The starting design is a 126-residue nanobody that lays CDR3 along a strand and between helices of its target, an endonuclease domain-containing protein from Bacteroidota. All structures and effects described here come from computation, not experiment.

Target: MNAYKRVLSFAREMRKNPTPAEKYFWGKVRNRQLDGKKFNRQFIMQHDEVMDVPHFFIADFYCHEHRLVVELDGGIHKQQADYDKIREEVLKEMGFSIIRFPNELVLGDWPTVERRLRSCWL

Starting binder: QVQLVESGGGLVQAGGSLRLSCAASGRTLEIYLMGWFRQAPGKEREIVGAIDTSTGGTYYADSVRGRVTISRDYAQNTVYLQMNSLKPEDTAVYYCAAALFYSRRGLPDPKMYAYWGQGTQVTVSS

Structure prediction before any mutation:
Amino acid sequence: MNAYKRVLSFAREMRKNPTPAEKYFWGKVRNRQLDGKKFNRQFIMQHDEVMDVPHFFIADFYCHEHRLVVELDGGIHKQQADYDKIREEVLKEMGFSIIRFPNELVLGDWPTVERRLRSCWL
Amino acid sequence: QVQLVESGGGLVQAGGSLRLSCAASGRTLEIYLMGWFRQAPGKEREIVGAIDTSTGGTYYADSVRGRVTISRDYAQNTVYLQMNSLKPEDTAVYYCAAALFYSRRGLPDPKMYAYWGQGTQVTVSS
């Protein structure tokens, strides 16, 4: 079984079973509703290759026009933040931008999320 | 393709320490994101922590943060879970697991991990 088939299956399952914050975010950005931008959910990207084996990353949301990865987080702890910094550096070297929102911000203060998203392309 | 075998479990007194090992064979562990999970009787399997073996980045669940460390040894093709200040609630079967991709939401989800060891029992007495 190859790595790509496994990542495809997992991404499909996540699209089928979104978290409440993911469902809300998608409802706000789908169909180019936010400034005409196209967002994809559970977007598969290859971020490196180790020993000729591709490593994939599944982004919660991705805006193609701005190479913007959006990650929703149920909670941020120092250790997970450090882990994310390492991966963020790899993605930035590949030309992506990354923005993260806590789930409670997405669900409770969409105007702030919207303003921060717009700052990535204004 | 990769086979994983956990070892190092056993009986330990509360407050004690234990190091679990996950020996990998068939493929080098360098190509995997490695996770440690545990399952107590009557509970669902839950993440303890994970390591991206290529970068060294780690993650730890809140229930164990500050008490555990995950490390790797490429020469031995092994990952370790060092557990300190053990509590009776740490009693569980501990599993190591390997994944070929990363999803932030998927990191604690057992379905992200394609390969699993058979598990090793850790029992913490009061």
């Amino acid at each position: 079984m190859n790595a790509y088939k496994r990542v495809l299956s997992f991404a499909r399952e996540m699209r089928k079973n979104p978290t409440p914050a993911e469902k809300y975010f998608w409802g706000k950005v789908r169909n180019r509703q936010l400034d005409g931008k196209k967002f994809n959910r559970q977007f598969i990207m290859q971020h490196d290759e180790v020993m000729d084996v591709p490593h994939f990353f599944i982004a919660d949301f991705y805006c193609h026009e701005h190479r913007l990865v959006v990650e929703l987080d149920g909670g941020i702890h120092k250790q997970q933040a450090d882990y994310d910094k390492i991966r963020e550096e790899v993605l930035k070297e590949m030309g992506f931008s990354i923005i993260r929102f806590p789930n409670e911000l997405v669900l409770g203060d969409w105007p702030t999320v919207e303003r921060r998203l717009r700052s990535c392309w204004l | 393709q990769v086979q994983l075998v956990e070892s190092g479990g056993g009986l330990v007194q509360a407050g004690g320490s234990l190091r679990l090992s996950c020996a990998a064979s068939g493929r080098t562990l360098e190509i995997y994101l490695m996770g440690w999970f545990r399952q107590a009787p009557g509970k669902e399997r839950e993440i303890v922590g994970a390591i991206d073996t290529s970068t060294g980045g780690t993650y730890y669940a809140d229930s164990v943060r500050g008490r555990v460390t995950i490390s790797r040894d490429y020469a031995q093709n092994t990952v370790y879970l060092q557990m300190n200040s053990l509590k009776p609630e740490d009693t569980a079967v501990y599993y190591c697991a390997a994944a070929l991709f990363y999803s932030r939401r998927g990191l604690p989800d057992p379905k992200m991990y394609a390969y699993w060891g058979q598990g090793t029992q850790v029992t913490v007495s009061s």

Numbering is sequential along each chain, with no antibody scheme. In CDR3, Phe101 sits among target Arg6, Val7, Phe10, Phe56 and Ile58, while Tyr102 pairs with the target strand. Binder Arg104 forms salt bridges to target Asp73 and Asp84, and binder Arg105 to target Glu22. CDR1 lies over target Val50, Met51 and Val53, and CDR2 meets the helix carrying target Tyr83.

## Variant 1: positions 59 and 114

With p.Tyr59His and p.Ala114Trp in place, the binder appears to match the baseline in predicted affinity. Binder residue 59 still rests against target Gln80, and residue 114 against target Arg6, so the large indole finds no new partner. The pose shifts, taking binder Ile31 off its hydrophobic patch while binder Tyr32 reaches target His55. Neither mutation is kept.

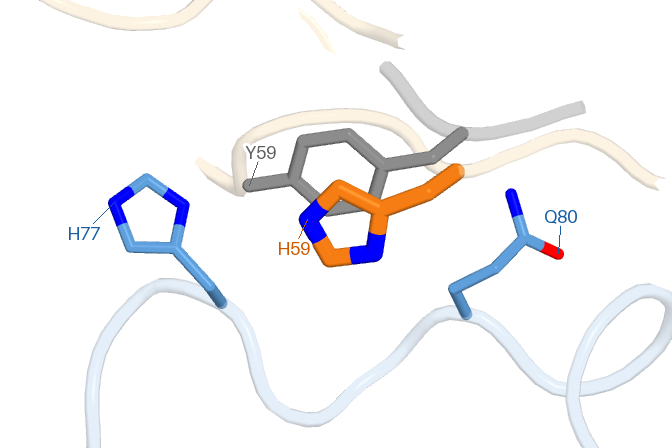
The p.Tyr59His site, with the old side chain gray, the new one orange, and target His77 and Gln80 blue. Only one of the repeated predictions is pictured each time, with dashes for its possible hydrogen bonds; the description keeps to bonds found in a majority of the models.

## Variant 2: positions 55, 106 and 113

It would seem that p.Thr55Ala, p.Gly106Leu and p.Tyr113Val leave predicted affinity lower. Binder Thr55 leans on target Ile86, which alanine only grazes, and neither Leu106 nor Val113 gives the binder a firm contact. CDR1 also rearranges, so the loss cannot be assigned to one site. The starting design remains the baseline.

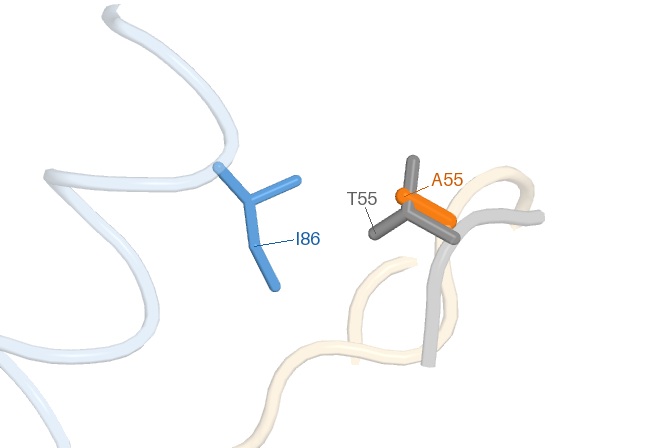
The p.Thr55Ala site beside target Ile86.

## Variant 3: positions 102, 103 and 113

Once p.Tyr102Leu, p.Ser103Gly and p.Tyr113Asp are introduced, binding is expected to decrease sharply. The variant cannot be placed reliably and is dropped. In the baseline, binder Tyr102 makes backbone hydrogen bonds with target Phe56 and Ile58 and nestles against target Phe57, Tyr83 and Arg87. Losing the ring while gaining a flexible glycine next door could loosen that strand pairing.

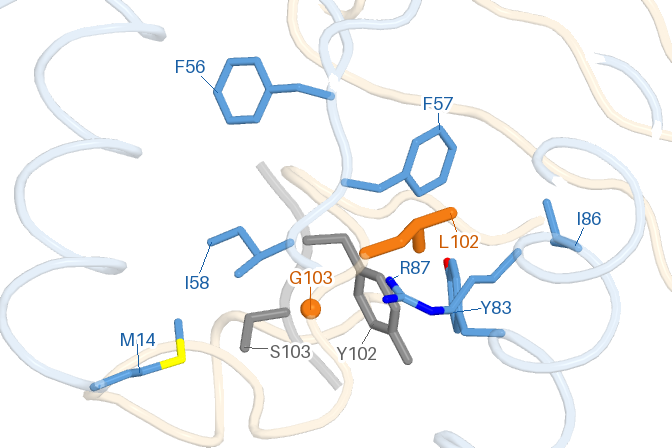
The p.Tyr102Leu and p.Ser103Gly sites with target Met14, Phe56, Phe57, Ile58 and Tyr83.

## Variant 4: positions 54 and 105

Basically, p.Ser54Asn with p.Arg105Lys pushes predicted binding upward. Binder Asn54 hydrogen-bonds to target His55, where serine has no stable partner. Binder Lys105 gives up arginine's contacts with target Met14, Asn17 and Thr19, but keeps the target Glu22 salt bridge and adds another to target Asp60, plus a hydrogen bond to the target Leu72 backbone. Either set of polar contacts could account for the gain. This becomes the baseline.

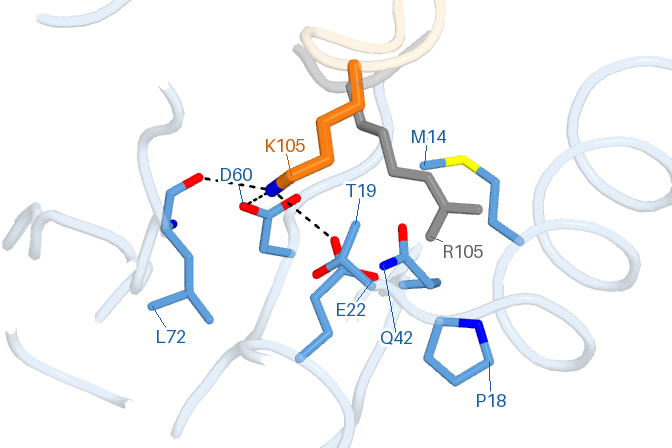
The p.Arg105Lys site with target Met14, Thr19, Glu22, Asp60 and Leu72.

## Variant 5: positions 33 and 104

The binder receives p.Leu33Lys and p.Arg104Ile, and the predicted outcome is a steep decline. In this baseline, binder Arg104 bridges to target Asp60, Glu71 and Asp73. Isoleucine instead contacts target Ile76, Gln80 and Asp84, probably leaving the acidic cluster short of a countercharge. Binder Lys33 gains a hydrogen bond to target His55, but the pair is discarded.

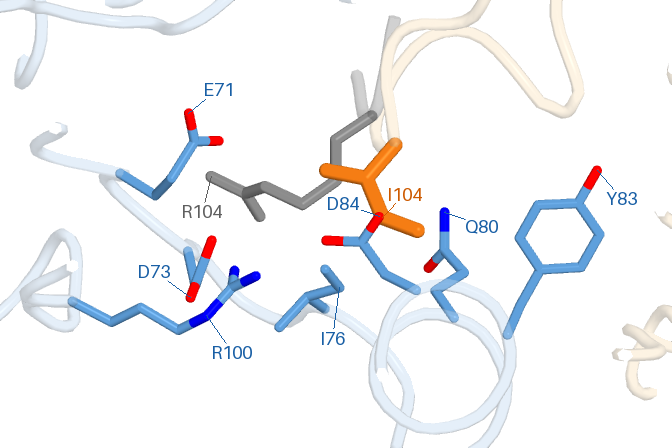
The p.Arg104Ile site with target Glu71, Asp73, Ile76, Gln80 and Asp84.

## Variant 6: positions 30 and 100

With p.Glu30Lys and p.Leu100Lys in place, the binder is predicted to fall far below the baseline. No dependable complex emerges, and neither is kept. Binder Glu30 only brushes the target, whereas Leu100 lies against target Ala3. Lysine may be a poor match for that nonpolar contact, on a helix that also carries the positive target Arg6.

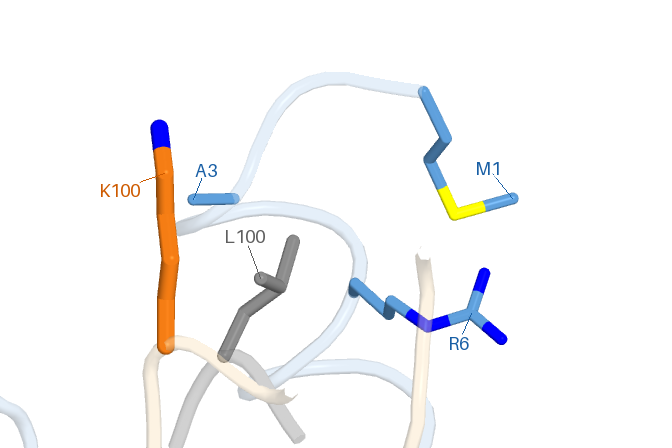
The p.Leu100Lys site with target Met1, Ala3 and Arg6.

## Variant 7: positions 101 and 102

It would seem that p.Phe101Gly and p.Tyr102Arg leave computed affinity much lower. The binder's placement becomes uncertain, and the baseline stands. Glycine removes the ring spanning the target's first helix and its strand at Phe56 and Ile58. Arginine meanwhile replaces an aromatic surface with a positive charge, plausibly unwelcome beside target Arg87.

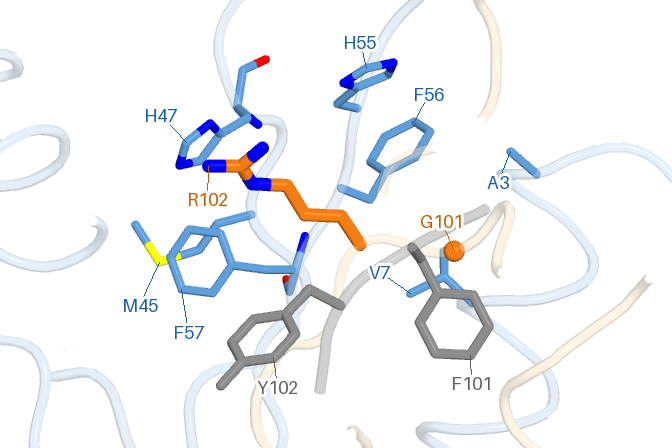
The p.Phe101Gly and p.Tyr102Arg variant laid onto the earlier pose, with target Val7, His55, Phe56 and Phe57.

## Variant 8: positions 59 and 104

Once p.Tyr59Phe and p.Arg104Ser are made, binding is expected to drop steeply. Binder Phe59 stays against target Gln79 and Gln80 but loses the hydrogen bond to the former. Binder Ser104 hydrogen-bonds to target Asp60 and touches target Glu71, yet a neutral hydroxyl cannot replace arginine's salt bridges, which is probably the larger cost. Both mutations are dropped.

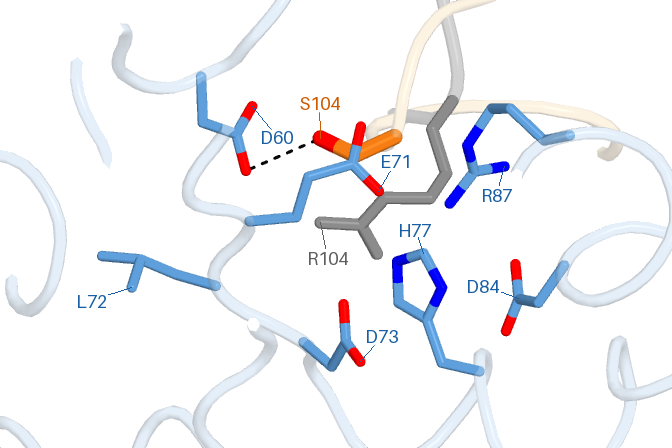
The p.Arg104Ser site with target Asp60, Glu71, Asp73 and Asp84.

## Variant 9: positions 29 and 105

Basically, p.Leu29Tyr with p.Lys105Arg moves modelled binding upward. Binder Tyr29 keeps the target Met51 contact and the backbone hydrogen bond to target His55, and extends onto target Val53. The restored binder Arg105 leaves target Asp60, retains the target Glu22 bridge, lies along target Met14 and Thr19, and hydrogen-bonds to the target backbone at Met14 and Asn17. Broader contact at either site may help, and both mutations enter the baseline.

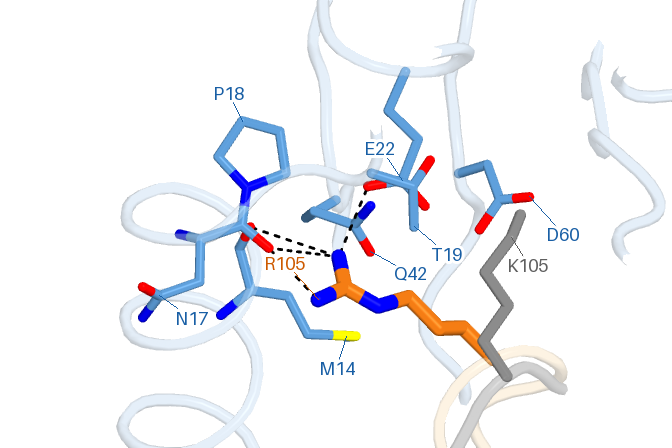
The p.Lys105Arg site with target Met14, Asn17, Thr19, Glu22 and Asp60.

## Variant 10: positions 100 and 105

The next change is p.Leu100Tyr with p.Arg105Lys, and the computed outcome is a large decline. Binder Tyr100 reaches beyond target Ala3 to Arg6 and Val7, while binder Phe101 loses target Arg6, suggesting that the rings compete for room. Binder Lys105 again trades the target's Met14 region for Asp60. Since lysine is compatible with a gain in variant 4, tyrosine is the likelier cause, though it is not isolated. Neither is retained.

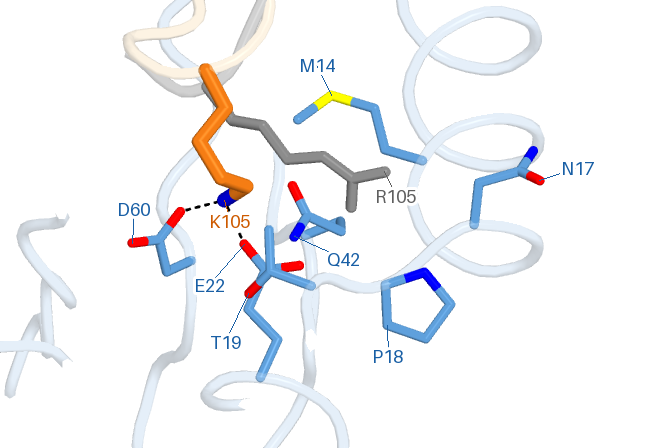
The p.Arg105Lys site with target Met14, Asn17, Thr19, Glu22 and Asp60.

## Variant 11: positions 59 and 101

With p.Tyr59Trp and p.Phe101Pro in place, the binder is predicted to underperform the baseline badly. It finds no convincing orientation and is set aside. Proline cannot fill phenylalanine's hydrophobic site and may distort the backbone just ahead of the strand pairing. The effect of enlarging binder Tyr59, here against target Ile76, cannot be separated out.

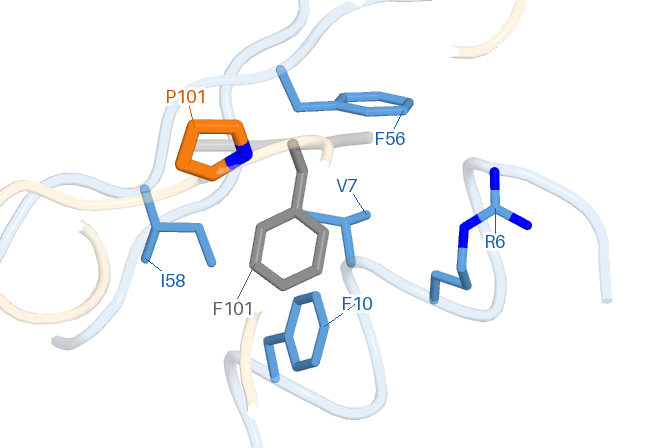
The p.Phe101Pro site with target Arg6, Val7, Phe10, Phe56 and Ile58.

## Variant 12: positions 31, 54 and 111

It would seem that p.Ile31Pro, p.Asn54Ser and p.Lys111Ser leave predicted affinity far lower. All three original side chains only skim the target in this baseline. Binder Tyr29 loses target Met51 and its backbone bond to target His55, perhaps because proline reshapes CDR1. New hydrogen bonds also appear, including one from the binder Ser111 backbone to target Arg6, so the contacts do not explain so large a loss. The baseline is unchanged.

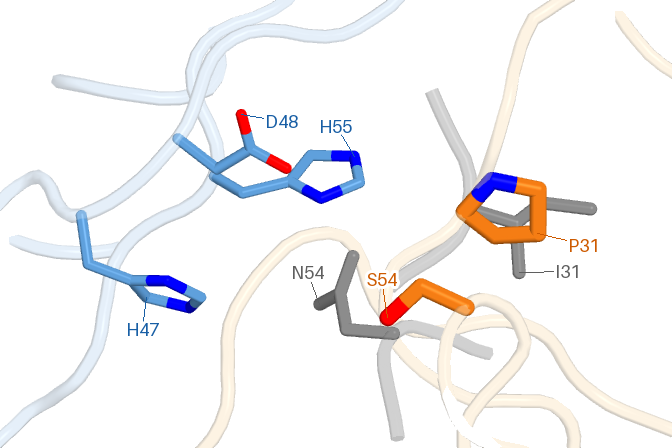
The p.Asn54Ser and p.Ile31Pro sites with target His47, Asp48 and His55.

## Variant 13: positions 29, 55 and 108

Once p.Tyr29Pro, p.Thr55Gly and p.Pro108Gln are introduced, binding is expected to increase. Binder Pro29 preserves tyrosine's contacts with target Met51, Val53 and His55, so these need no aromatic ring. Binder Gly55 largely withdraws from target Ile86, and binder Gln108 just brushes target Gln80.

The new bonds lie elsewhere: binder Asn54 to target Asp48, binder Tyr102 to target Asp84, and binder Arg104 to target Asp60. Some contacts go, including binder Phe101 with target Phe56. Altered loop flexibility may let the polar groups seat better, and all three mutations are carried forward.

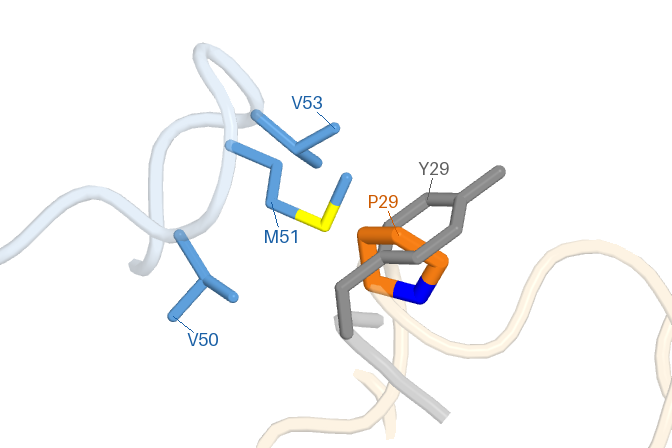
The p.Tyr29Pro site with target Val50, Met51 and Val53.

## Variant 14: positions 101 and 102

Basically, p.Phe101Tyr with p.Tyr102Val pushes predicted binding far downward. The modelled complex is unreliable, and the pair is rejected. Valine cannot reproduce binder Tyr102's ring contacts or its hydrogen bond to target Asp84. The added hydroxyl at binder position 101 may also sit poorly among target Val7, Phe10 and Ile58.

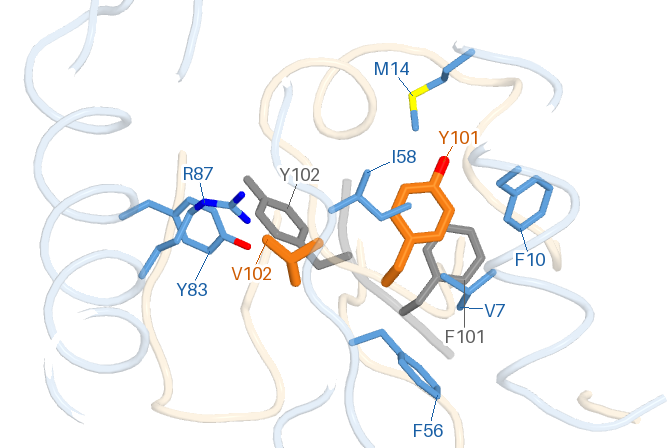
The p.Phe101Tyr and p.Tyr102Val sites with target Val7, Phe10, Ile58, Tyr83 and Arg87.

## Variant 15: positions 57, 103 and 104

The binder takes p.Gly57Glu, p.Ser103Phe and p.Arg104Met, and the expected outcome is a severe decline. There is no trustworthy arrangement to inspect, and the baseline holds. Methionine is long but lacks the charge that suits the target's acidic cluster. Phenylalanine may also overfill the space binder Ser103 occupies against target Phe10 and Ile58, while the glutamate's role is unclear.

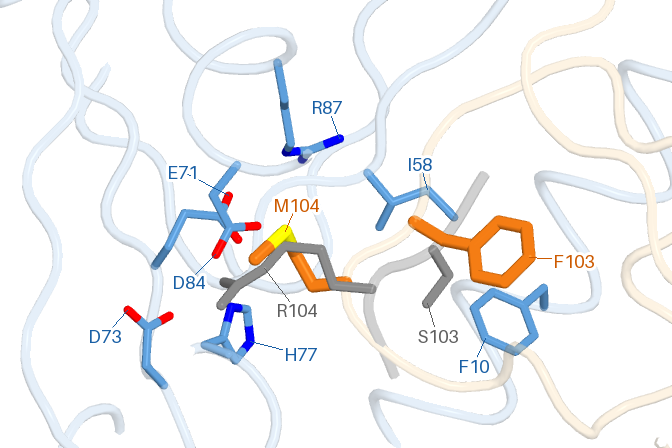
The p.Arg104Met and p.Ser103Phe sites with target Phe10, Ile58, Glu71, Asp73 and Asp84.

## Variant 16: positions 101, 106 and 107

With p.Phe101Glu, p.Gly106Pro and p.Leu107Gln in place, the binder appears far weaker than the baseline in the prediction. Its position is unresolved, and none is kept. Burying a carboxylate in phenylalanine's largely nonpolar site would be costly. Proline could also strain CDR3, and glutamine may disturb binder Leu107's contact with target Gln80.

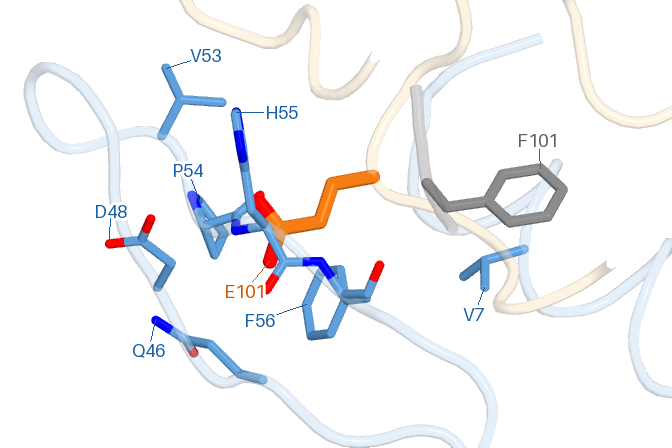
The p.Phe101Glu site, with the variant laid onto the earlier pose, beside target Val7, Val53, His55 and Phe56.

## Variant 17: positions 29 and 104

It would seem that p.Pro29His and p.Arg104Val leave modelled affinity lower. Binder His29 keeps proline's contacts, whereas Val104 merely rests against target Glu71, with arginine's salt bridges gone. Binder Tyr102 also loses its hydrogen bond to target Asp84. The missing charge is the likelier cause, although the contacts do not explain why this loss is milder than with other replacements of the arginine. Neither mutation is adopted.

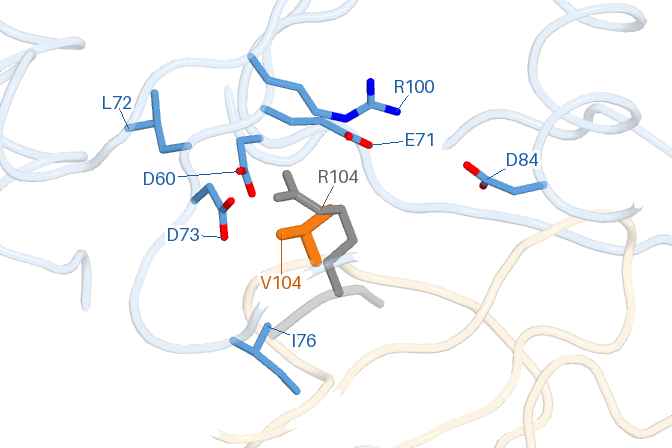
The p.Arg104Val site with target Asp60, Glu71, Asp73 and Asp84.

## The resulting design

The best design is variant 13, predicted to bind far better than the start. Its net mutations are p.Leu29Pro, p.Ser54Asn, p.Thr55Gly and p.Pro108Gln, and its interface is modelled with confidence.

Final binder: QVQLVESGGGLVQAGGSLRLSCAASGRTPEIYLMGWFRQAPGKEREIVGAIDTNGGGTYYADSVRGRVTISRDYAQNTVYLQMNSLKPEDTAVYYCAAALFYSRRGLQDPKMYAYWGQGTQVTVSS

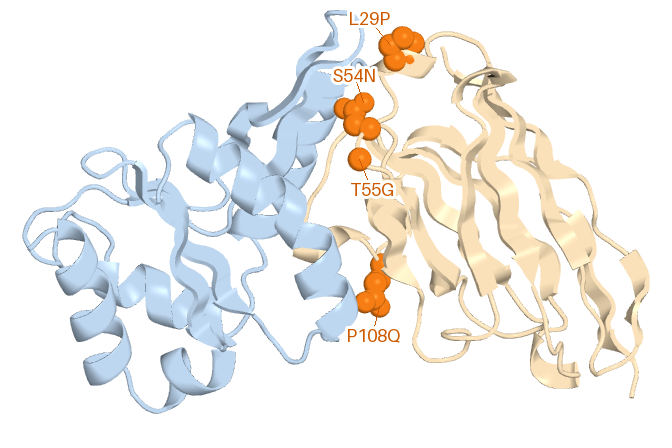
The final complex, with the target pale blue, the binder pale orange, and side chains that differ from the start as orange spheres.

## What the target favors

The predictions favor keeping the center of CDR3, though mutations always come in groups, so individual roles are inferred. Binder position 101 suits a nonpolar ring against target Val7, Phe10 and Ile58. Position 102 suits tyrosine, with its backbone paired to the target strand and its hydroxyl available to target Asp84. A small serine fits at 103, and arginine at 104 complements target Asp60, Glu71, Asp73 and Asp84. At binder position 105, either positive side chain reaches target Glu22, with arginine also engaging the target's Asn17 loop.

Around this core, the favored binder has leucine at 100, proline at 29 over target Met51 and Val53, and a hydrogen-bonding asparagine at 54. Binder Tyr32 and Asp52, never varied, both engage target Arg87. Predicted gains accompany changes around the core, while losses accompany stripping the rings from 101 and 102, neutralizing 104, or adding bulk or charge at 100.